A leucine ends the target sequence, and the starting antibody gathers its heavy-chain loops around it. The target is small, acid-soluble spore protein N from Thalassobacillus, and the binder is an antibody Fv. All structures and binding outcomes here come from a model, and none is a measurement.

Target sequence: MSYYQNKQEAFQHASNKVNDAERTADDILMAIHEADYGTELAHLKEEVNQAYQQVEKALTVASEHQETQLKSYKEQLDKIRNQLL

Starting design: VH: QVQLVQSGGGVVQPRRSLRLSCAASGFTISDHGMHWVRQAPGKGLEWVAVIKVYEGEKYYADSVKGRFTVSRDNSKNTLYLQMNSLRAEDTSVYYCARMGLFTTSSGDFTYAFDTWGQGTLVTVSS VL: QPVLTQPPSASGSPGQRVTISCSGSSSNIGLGDVNWYQQLPGTAPKLLIYSNNERPSGVPDRFSGSKSGTSASLAISGLQSEDEAVYYCAAEDYSLGGITVFGGGTKLTVL

In silico complex, binder last:
């Protein structure tokens, strides 16, 4: 069964992944000089990629209200990946 | 047309200083990680320094740490490398390079140097 | 010493297929993407392959890449005289804070 056959379930998966990526980004960017920064950076890149995938999947089945929030999540992910340039 | 045009090289004696410039056009320099990469004569590429988007954080190769400073002037859209206490082993062609953002066929994102300057020769000779 | 290991040279005749290897570690190629840069004589490097096997616009499909474990490979099929260049692999090394590390370069000669 596909996770985005249920629009509420797809939205919740996307929301969870975006929140995970933002939390990881906040932690890493505040501690950029820590000894394990490089390993955490690799993990953040993967989390952001997973969050994009969940947001795109959720958008295929989203209600109009959910679509607005999902686009806002996409903008938040855009900010994180631009900060990593 | 994204472009990087370099200037500022030359022949200098050891322990002297030199500043390299890399003028950007077609994009805003503060929107990208900007790197310096050098190549000693007949040798391969060696990463030297970066100024990143987030907070303008700067990183250096161990071989230049404490002697080189990367910076940018956003009003001139220009990247700089200040090279102090130069040594013979710093003799190289210096390239500036822009880190670009790419999307893969699977939808993932990744980074790679998408634009390079033409290179500037620095010769440190006594 | 370059962080990634490449053979210093490779050669092939026009029309043939050549591969160039790149060996790294679990902290670079093992964790991240491999990029390849082409440096023609007297010029700056140019992006040839990104994310292991993706081609930027304008790069012919006879250039291909792959990655397995901590190693990567660049393949050039239908070899042409203009392919004569030095080829560098590159990756981010996460034990060094995610900075870019390069191979030593492979000089390709077209016979």
């Amino acid at each position: 069964m596909s996770y985005y056959q249920n629009k509420q379930e797809a939205f919740q998966h996307a929301s969870n992944k975006v929140n995970d990526a933002e939390r990881t980004a906040d932690d890493i960017l505040m501690a950029i000089h820590e000894a394990d920064y490089g390993t955490e950076l690799a993990h953040l890149k993967e989390e952001v990629n997973q969050a994009y995938q969940q947001v795109e999947k959720a958008l295929t089945v989203a209600s109009e209200h959910q679509e607005t929030q999902l686009k806002s999540y996409k903008e938040q992910l855009d900010k994180i990946r631009n900060q990593l340039l | 047309q994204v472009q990087l045009v370099q200037s500022g090289g030359g022949v200098v004696q050891p322990r002297r200083s030199l500043r390299l410039s890399c003028a950007a056009s077609g994009f805003t320099i503060s929107d990208h990680g900007m790197h310096w990469v050098r190549q000693a004569p007949g040798k391969g590429l060696e990463w030297v320094a970066v100024i990143k988007v987030y907070e303008g954080e700067k990183y250096y190769a161990d071989s230049v740490k404490g002697r080189f400073t990367v910076s940018r002037d956003n009003s001139k859209n220009t990247l700089y490398l200040q090279m102090n206490s130069l040594r013979a082993e710093d003799t190289s062609v210096y390239y500036c390079a822009r880190m670009g953002l790419f999307t893969t066929s699977s939808g993932d994102f990744t980074y790679a140097f998408d634009t390079w300057g033409q290179g500037t020769l620095v010769t440190v000779s006594s | 010493q370059p962080v990634l290991t490449q053979p210093p040279s490779a050669s092939g005749s026009p029309g043939q297929r050549v591969t160039i290897s790149c060996s790294g570690s679990s902290s670079n190629i093992g964790l991240g993407d491999v990029n390849w840069y082409q440096q023609l004589p007297g010029t700056a490097p140019k992006l040839l392959i990104y994310s292991n096997n993706e081609r930027p616009s304008g790069v012919p499909d006879r250039f291909s890449g792959s990655k397995s474990g901590t190693s990567a490979s660049l393949a050039i099929s239908g070899l042409q005289s203009e392919d004569e260049a030095v080829y560098y692999c590159a990756a981010e090394d996460y034990s060094l804070g995610g900075i870019t590390v390069f191979g030593g370069g492979t000089k390709l000669t077209v016979l």

Numbering runs sequentially along each chain. Binder residues are marked heavy-chain or light-chain, and unmarked residues belong to the target. The site spans the terminal Leu85, the neighbouring helix around Arg81, a helical stretch from Tyr37 to Gln53, and a patch around Ile32.

## Light-chain p.Tyr94Trp

Light-chain Tyr94, in CDR-L3, lies against Gly38, Leu41 and Ala42. For this binder, p.Tyr94Trp is predicted to hinder binding severely. The model cannot place the mutant with confidence. Glycine and alanine let a ring approach the helix closely, and the larger indole may not fit so near the backbone.

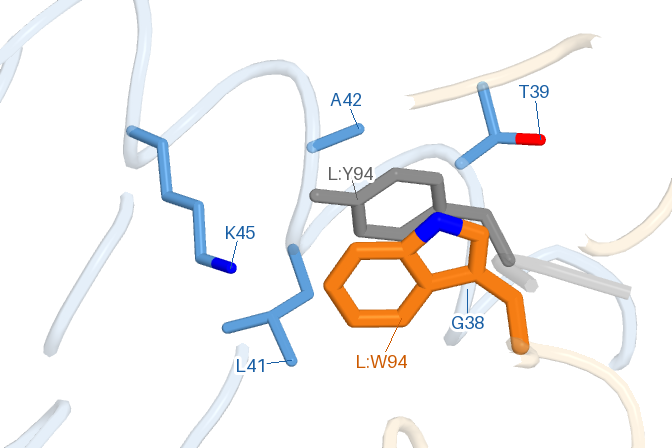
Light-chain p.Tyr94Trp beside Gly38, Leu41 and Ala42, with the old side chain gray, the new one orange and target residues blue. Dashes in these pictures mark polar contacts in a single prediction; the text goes by what most predictions agree on, which may be fewer bonds.

## Heavy-chain p.Leu101Ile

Heavy-chain Leu101, in CDR-H3, rests on Arg81. The model output for p.Leu101Ile is improved binding, and this mutant becomes the running best.

The isoleucine touches Asn82 and Leu85 as well as Arg81, although heavy-chain Tyr59 loses contact with Ile32. Moving the branch closer to the backbone probably puts the same hydrophobic volume where the end of the target helix can meet it.

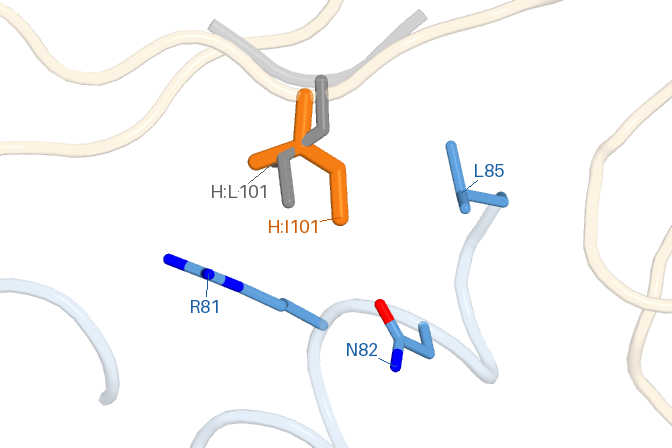
Heavy-chain p.Leu101Ile with Arg81, Asn82 and Leu85.

## Heavy-chain p.Gly33Leu

Heavy-chain Gly33, in CDR-H1, only grazes Leu85. Given p.Gly33Leu, predicted binding drops steeply. The antibody adopts a different pose, with the new leucine against Tyr3. The glycine probably leaves room for the target's terminus, which a bulky side chain would crowd out.

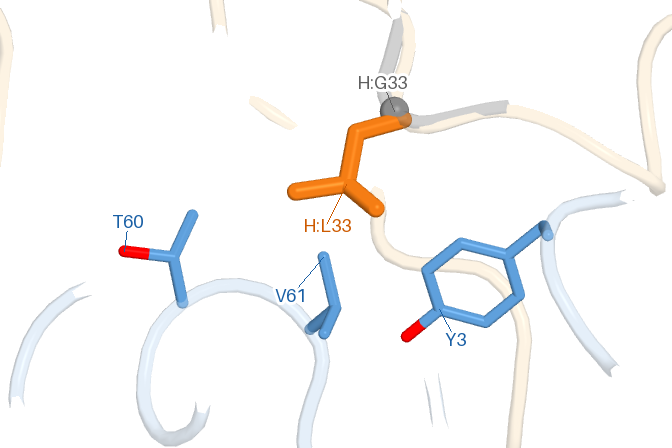
Heavy-chain p.Gly33Leu near Tyr3, Thr60 and Val61, with the old binder superposed on the mutant's pose.

## Heavy-chain p.Phe109Asn

Heavy-chain Phe109, in CDR-H3, nestles among Lys45, Val48, Asn49, Tyr52 and Arg81, and its backbone hydrogen-bonds to Asn49. Under p.Phe109Asn, predicted affinity is greatly diminished versus the running best. No reliable pose emerges. The ring bridges two helical segments, and a short polar amide presumably cannot replace that broad nonpolar surface.

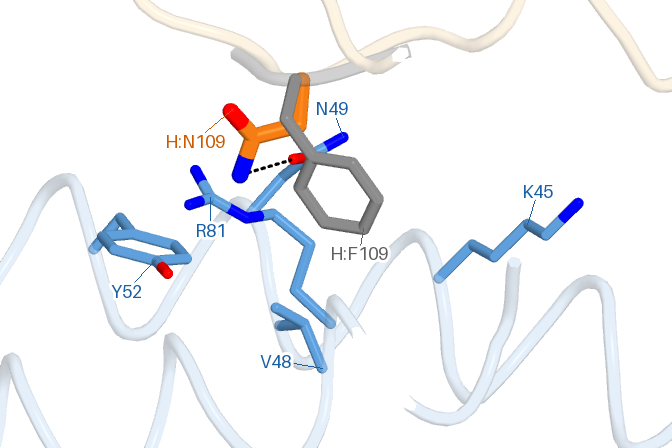
Heavy-chain p.Phe109Asn among Lys45, Val48, Asn49, Tyr52 and Arg81.

## Heavy-chain p.Phe109Ser

This swap exchanges the same ring, lodged between Val48, Tyr52 and Arg81, for a small hydroxyl-bearing side chain. Weaker binding is computed for p.Phe109Ser.

The serine keeps the backbone bond to Asn49, and both touches and hydrogen-bonds to Arg81, but the ring's other packing is gone. Among other shifts, Lys45 trades its salt bridge with light-chain Asp33 for one with light-chain Glu92. The bond to Arg81 may explain why serine costs less than asparagine.

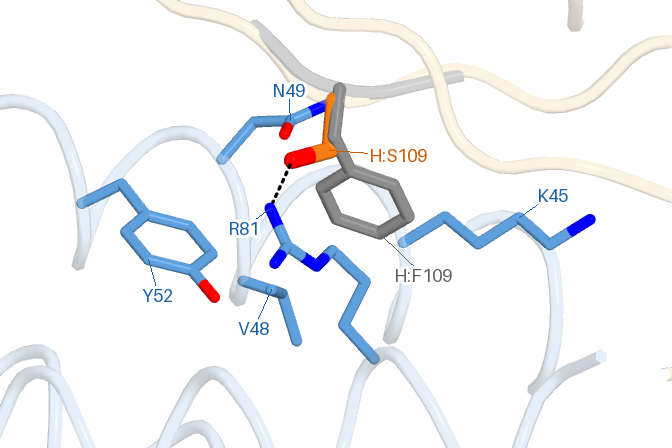
Heavy-chain p.Phe109Ser among Lys45, Val48, Asn49, Tyr52 and Arg81.

## Heavy-chain p.Val53Thr and p.Tyr111Phe, light-chain p.Gly97Asn

Heavy-chain Val53, in CDR-H2, touches Leu85 and shares a backbone hydrogen bond with it. Heavy-chain Tyr111, in CDR-H3, lies on Leu84 and Leu85 and hydrogen-bonds to the Arg81 backbone. Light-chain Gly97, in CDR-L3, skims Tyr37, Gly38 and Leu41. When all three swaps are applied, the modelled hold on the target strengthens, and this mutant becomes the running best.

The threonine keeps the valine's contacts and adds hydrogen bonds to the backbone of Asn82 and Gln83, plausibly satisfying carbonyls left free where the helix ends. The phenylalanine gives up the hydroxyl's bond but packs against Lys45, Arg81, Leu84 and Leu85, and the asparagine settles on Tyr37. Lys45 gains a salt bridge with light-chain Glu92 and loses its hydrogen bond to heavy-chain Thr110. No single swap can be credited.

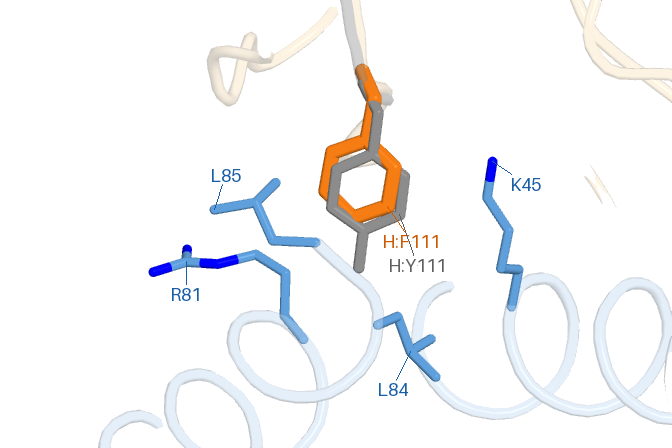
Heavy-chain p.Tyr111Phe with Lys45, Arg81, Leu84 and Leu85.

## Heavy-chain p.Phe111Met

Heavy-chain Phe111 sits against Leu84, Leu85 and the long side chains of Lys45 and Arg81. For this binder, p.Phe111Met is expected to hinder binding greatly. The methionine reaches only Leu85, and the salt bridge from light-chain Glu92 to Lys45 disappears. A flexible chain seems unable to span these residues as a flat ring does.

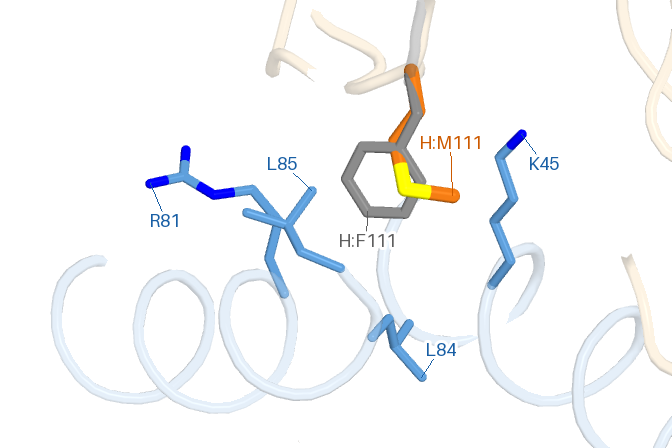
Heavy-chain p.Phe111Met with Lys45, Arg81, Leu84 and Leu85.

## Heavy-chain p.Phe111Leu

Here a branched aliphatic group replaces the ring between Lys45, Arg81 and the terminal leucines. The model output for p.Phe111Leu is badly impaired binding, with no dependable pose. Hydrophobicity alone appears insufficient, perhaps because leucine lacks the ring's reach and flat face.

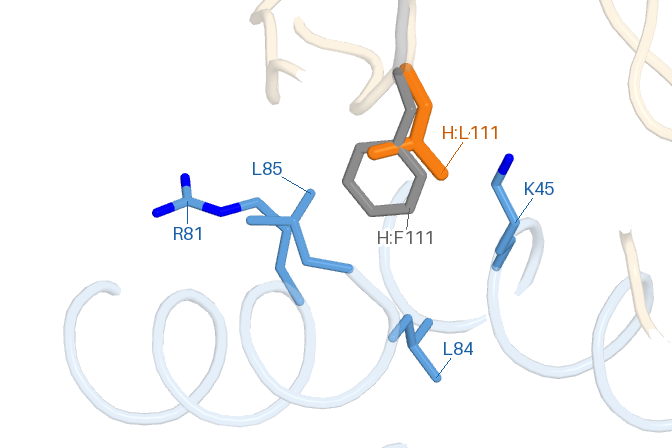
Heavy-chain p.Phe111Leu superposed on the earlier design's pose, with Lys45, Arg81, Leu84 and Leu85.

## Heavy-chain p.Ile101Thr and p.Phe109Pro, light-chain p.Tyr94Trp

Heavy-chain Ile101 touches Arg81 and Leu85, and heavy-chain Phe109 fills the space by Val48 and Tyr52. Light-chain Tyr94 covers Gly38, Leu41 and Ala42 and now hydrogen-bonds to Lys45. Given these three swaps, predicted binding falls sharply, and the complex has no convincing arrangement. The tryptophan is already damaging alone in the starting design, but the share of each swap here cannot be separated.

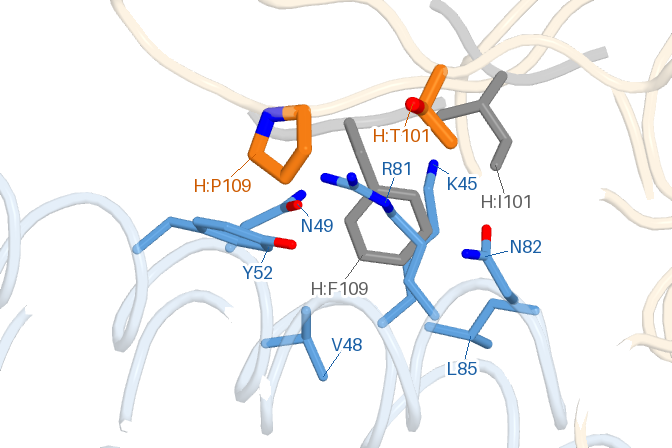
Heavy-chain p.Phe109Pro and p.Ile101Thr with Lys45, Val48, Asn49, Tyr52, Arg81, Asn82 and Leu85.

## Heavy-chain p.Phe109Leu

This swap keeps heavy-chain position 109 nonpolar but removes the ring that meets Lys45, Val48, Asn49, Tyr52 and Arg81. With p.Phe109Leu, computed affinity is far below that of the running best, and the pose is uncertain. Leucine can probably neither fill the ring's space nor compensate with a hydrogen bond, as serine partly seems to.

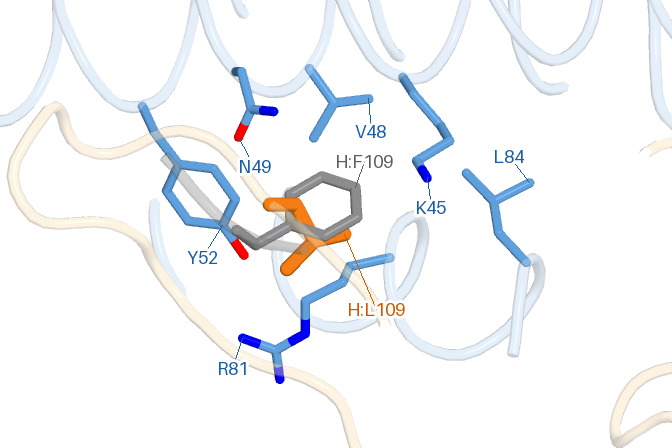
Heavy-chain p.Phe109Leu superposed on the earlier design's pose, with Lys45, Val48, Asn49, Tyr52, Arg81 and Leu84.

## Heavy-chain p.Phe109Tyr

The ring packed against Val48, Tyr52 and Arg81 now gains a hydroxyl at its tip. Much weaker binding is computed for p.Phe109Tyr. The model settles on no trustworthy pose, so contacts cannot supply the cause. A snug pocket, with no room for the extra oxygen or no suitable partner for it, would fit the result.

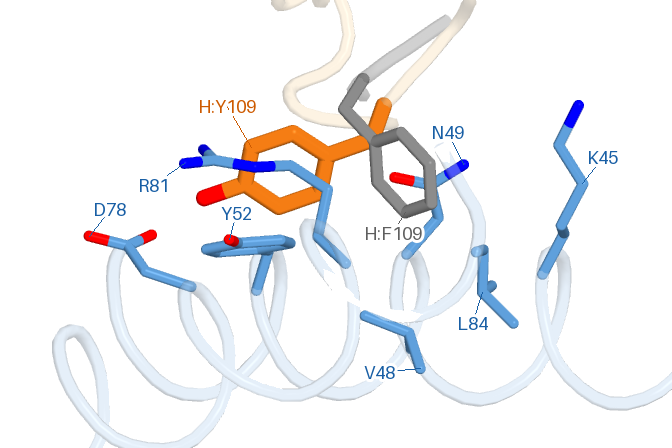
Heavy-chain p.Phe109Tyr superposed on the earlier design's pose, with Val48, Tyr52, Asp78 and Arg81 among its neighbours.

## Heavy-chain p.Ile101Leu

Heavy-chain Ile101, against Arg81 and Leu85, reverts to its starting identity. When p.Ile101Leu is applied, the model says contact with the target should weaken. The leucine touches only Arg81, and heavy-chain Phe111 loses its own contact with that arginine. Isoleucine is thus favored in two backgrounds, probably because its shape reaches Leu85.

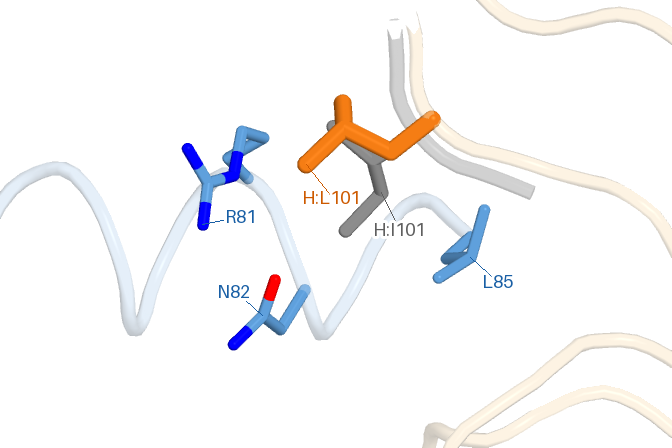
Heavy-chain p.Ile101Leu with Arg81, Asn82 and Leu85.

## Heavy-chain p.Phe111Gly

This swap removes the whole side chain that lies against Lys45, Arg81, Leu84 and Leu85. For this binder, p.Phe111Gly is predicted to hinder binding heavily. No credible pose remains. Glycine probably leaves a gap beside the terminal leucines and may also loosen CDR-H3.

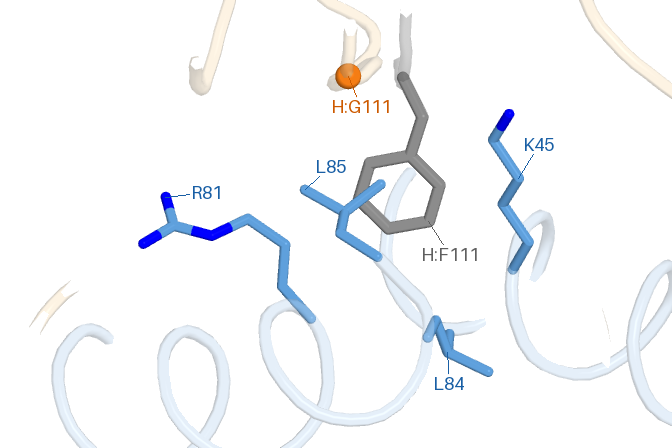
Heavy-chain p.Phe111Gly with Lys45, Arg81, Leu84 and Leu85.

## Heavy-chain p.Asp108Asn

Heavy-chain Asp108, in CDR-H3, rests on Asn49 and hydrogen-bonds to Gln53. The model output for p.Asp108Asn is improved binding, making this mutant the running best.

The asparagine keeps both interactions, and light-chain Tyr94 gains packing against Lys45. The local contacts do not explain the gain. Since both partners are neutral amides, an uncharged group may serve them equally well while costing less to strip of water.

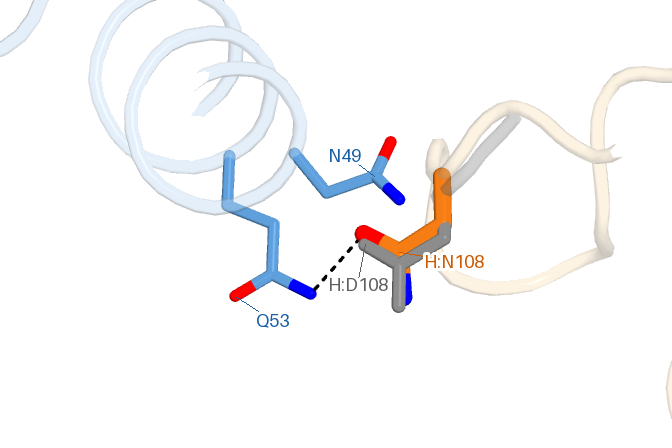
Heavy-chain p.Asp108Asn with Asn49 and Gln53.

## Heavy-chain p.Asp31Glu, p.Gly107Lys and p.Phe109Tyr

Heavy-chain Asp31, in CDR-H1, brushes Leu85, and heavy-chain Gly107, in CDR-H3, brushes Tyr52. Heavy-chain Phe109 occupies its pocket by Val48 and Arg81. Given the three swaps, modelled binding drops a long way, leaving no well-defined pose. The tyrosine could account for this, being very costly alone, so little can be concluded about the other two.

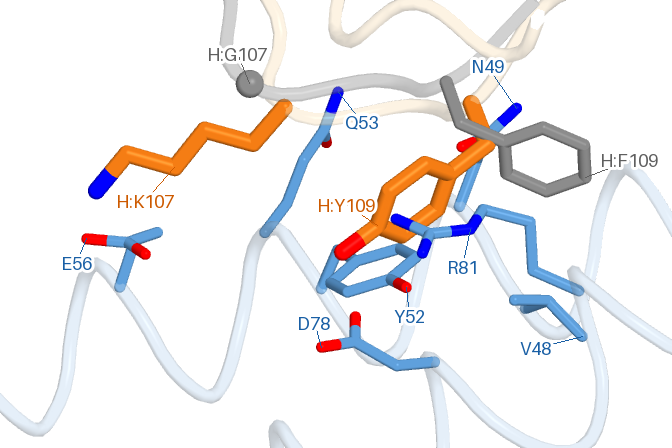
Heavy-chain p.Phe109Tyr and p.Gly107Lys superposed on the earlier design's pose, near Val48, Tyr52, Glu56 and Arg81.

## Heavy-chain p.Asn108Thr and p.Phe111Glu, light-chain p.Asn97Thr

Heavy-chain Asn108 touches Asn49 and bonds to Gln53, heavy-chain Phe111 meets Lys45, Arg81, Leu84 and Leu85, and light-chain Asn97 lies on Tyr37. With these swaps, predicted affinity is diminished versus the running best.

Heavy-chain Thr108 touches Asn49 and Gln53 without the hydrogen bond, while light-chain Thr97 stays on Tyr37. The glutamate forms a salt bridge with Lys45 and still touches Leu85. That leucine gains heavy-chain Lys52 as a neighbour but loses heavy-chain His32, Gly33 and Met99. The salt bridge may explain why the loss is milder than with other replacements of this ring, though the swaps are not isolated.

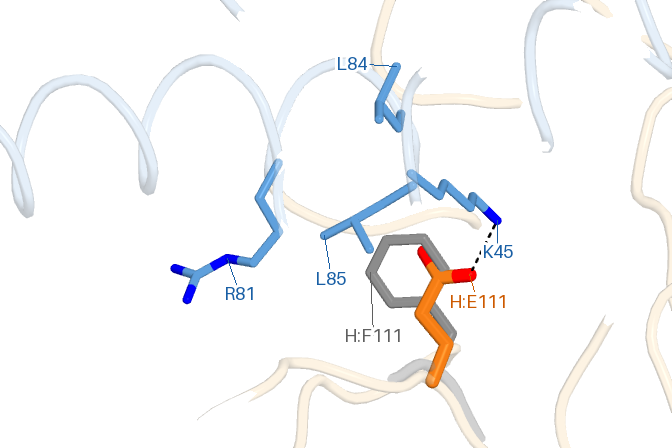
Heavy-chain p.Phe111Glu with Lys45, Arg81, Leu84 and Leu85.

## Heavy-chain p.Phe109Pro

Heavy-chain Phe109 contributes both its ring packing and a backbone hydrogen bond to Asn49. Far weaker binding is computed for p.Phe109Pro, and the model cannot position the antibody reliably. Proline removes the aromatic surface, has no backbone NH and constrains the loop, any of which could matter.

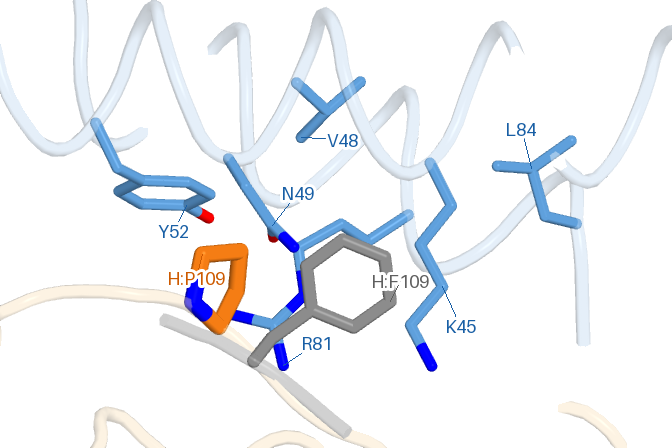
Heavy-chain p.Phe109Pro among Lys45, Val48, Asn49, Tyr52, Arg81 and Leu84.

## The resulting design and its site

The best design overall carries heavy-chain p.Val53Thr, p.Leu101Ile, p.Asp108Asn and p.Tyr111Phe, together with light-chain p.Gly97Asn. It is predicted to bind far better than the start, although confidence in its interface is only moderate.

Final design: VH: QVQLVQSGGGVVQPRRSLRLSCAASGFTISDHGMHWVRQAPGKGLEWVAVIKTYEGEKYYADSVKGRFTVSRDNSKNTLYLQMNSLRAEDTSVYYCARMGIFTTSSGNFTFAFDTWGQGTLVTVSS VL: QPVLTQPPSASGSPGQRVTISCSGSSSNIGLGDVNWYQQLPGTAPKLLIYSNNERPSGVPDRFSGSKSGTSASLAISGLQSEDEAVYYCAAEDYSLNGITVFGGGTKLTVL

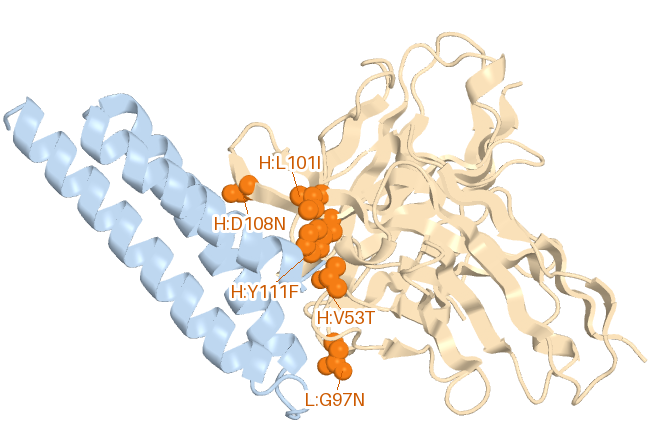
The whole final complex, with the target pale blue, the binder pale orange and the side chains that differ from the start as orange spheres.

The predictions favor an interface built on two CDR-H3 rings. Heavy-chain position 109 wants phenylalanine among Lys45, Val48, Asn49, Tyr52 and Arg81, and even tyrosine substitutes poorly. Heavy-chain position 111 wants an aromatic ring against Leu84 and Leu85, with phenylalanine in the best design.

Around Leu85, they favor glycine at heavy-chain position 33 and isoleucine over leucine at heavy-chain position 101. A neutral amide at heavy-chain position 108 suits Asn49 and Gln53, and tyrosine at light-chain position 94 suits the surface by Gly38 and Ala42. Heavy-chain Thr53, bonding to the target's terminal backbone, and light-chain Asn97, on Tyr37, are supported only as part of a combined swap.

The changes to avoid, on these predictions, are added bulk at heavy-chain position 33 or light-chain position 94, and trading either CDR-H3 ring for an aliphatic, small or polar side chain.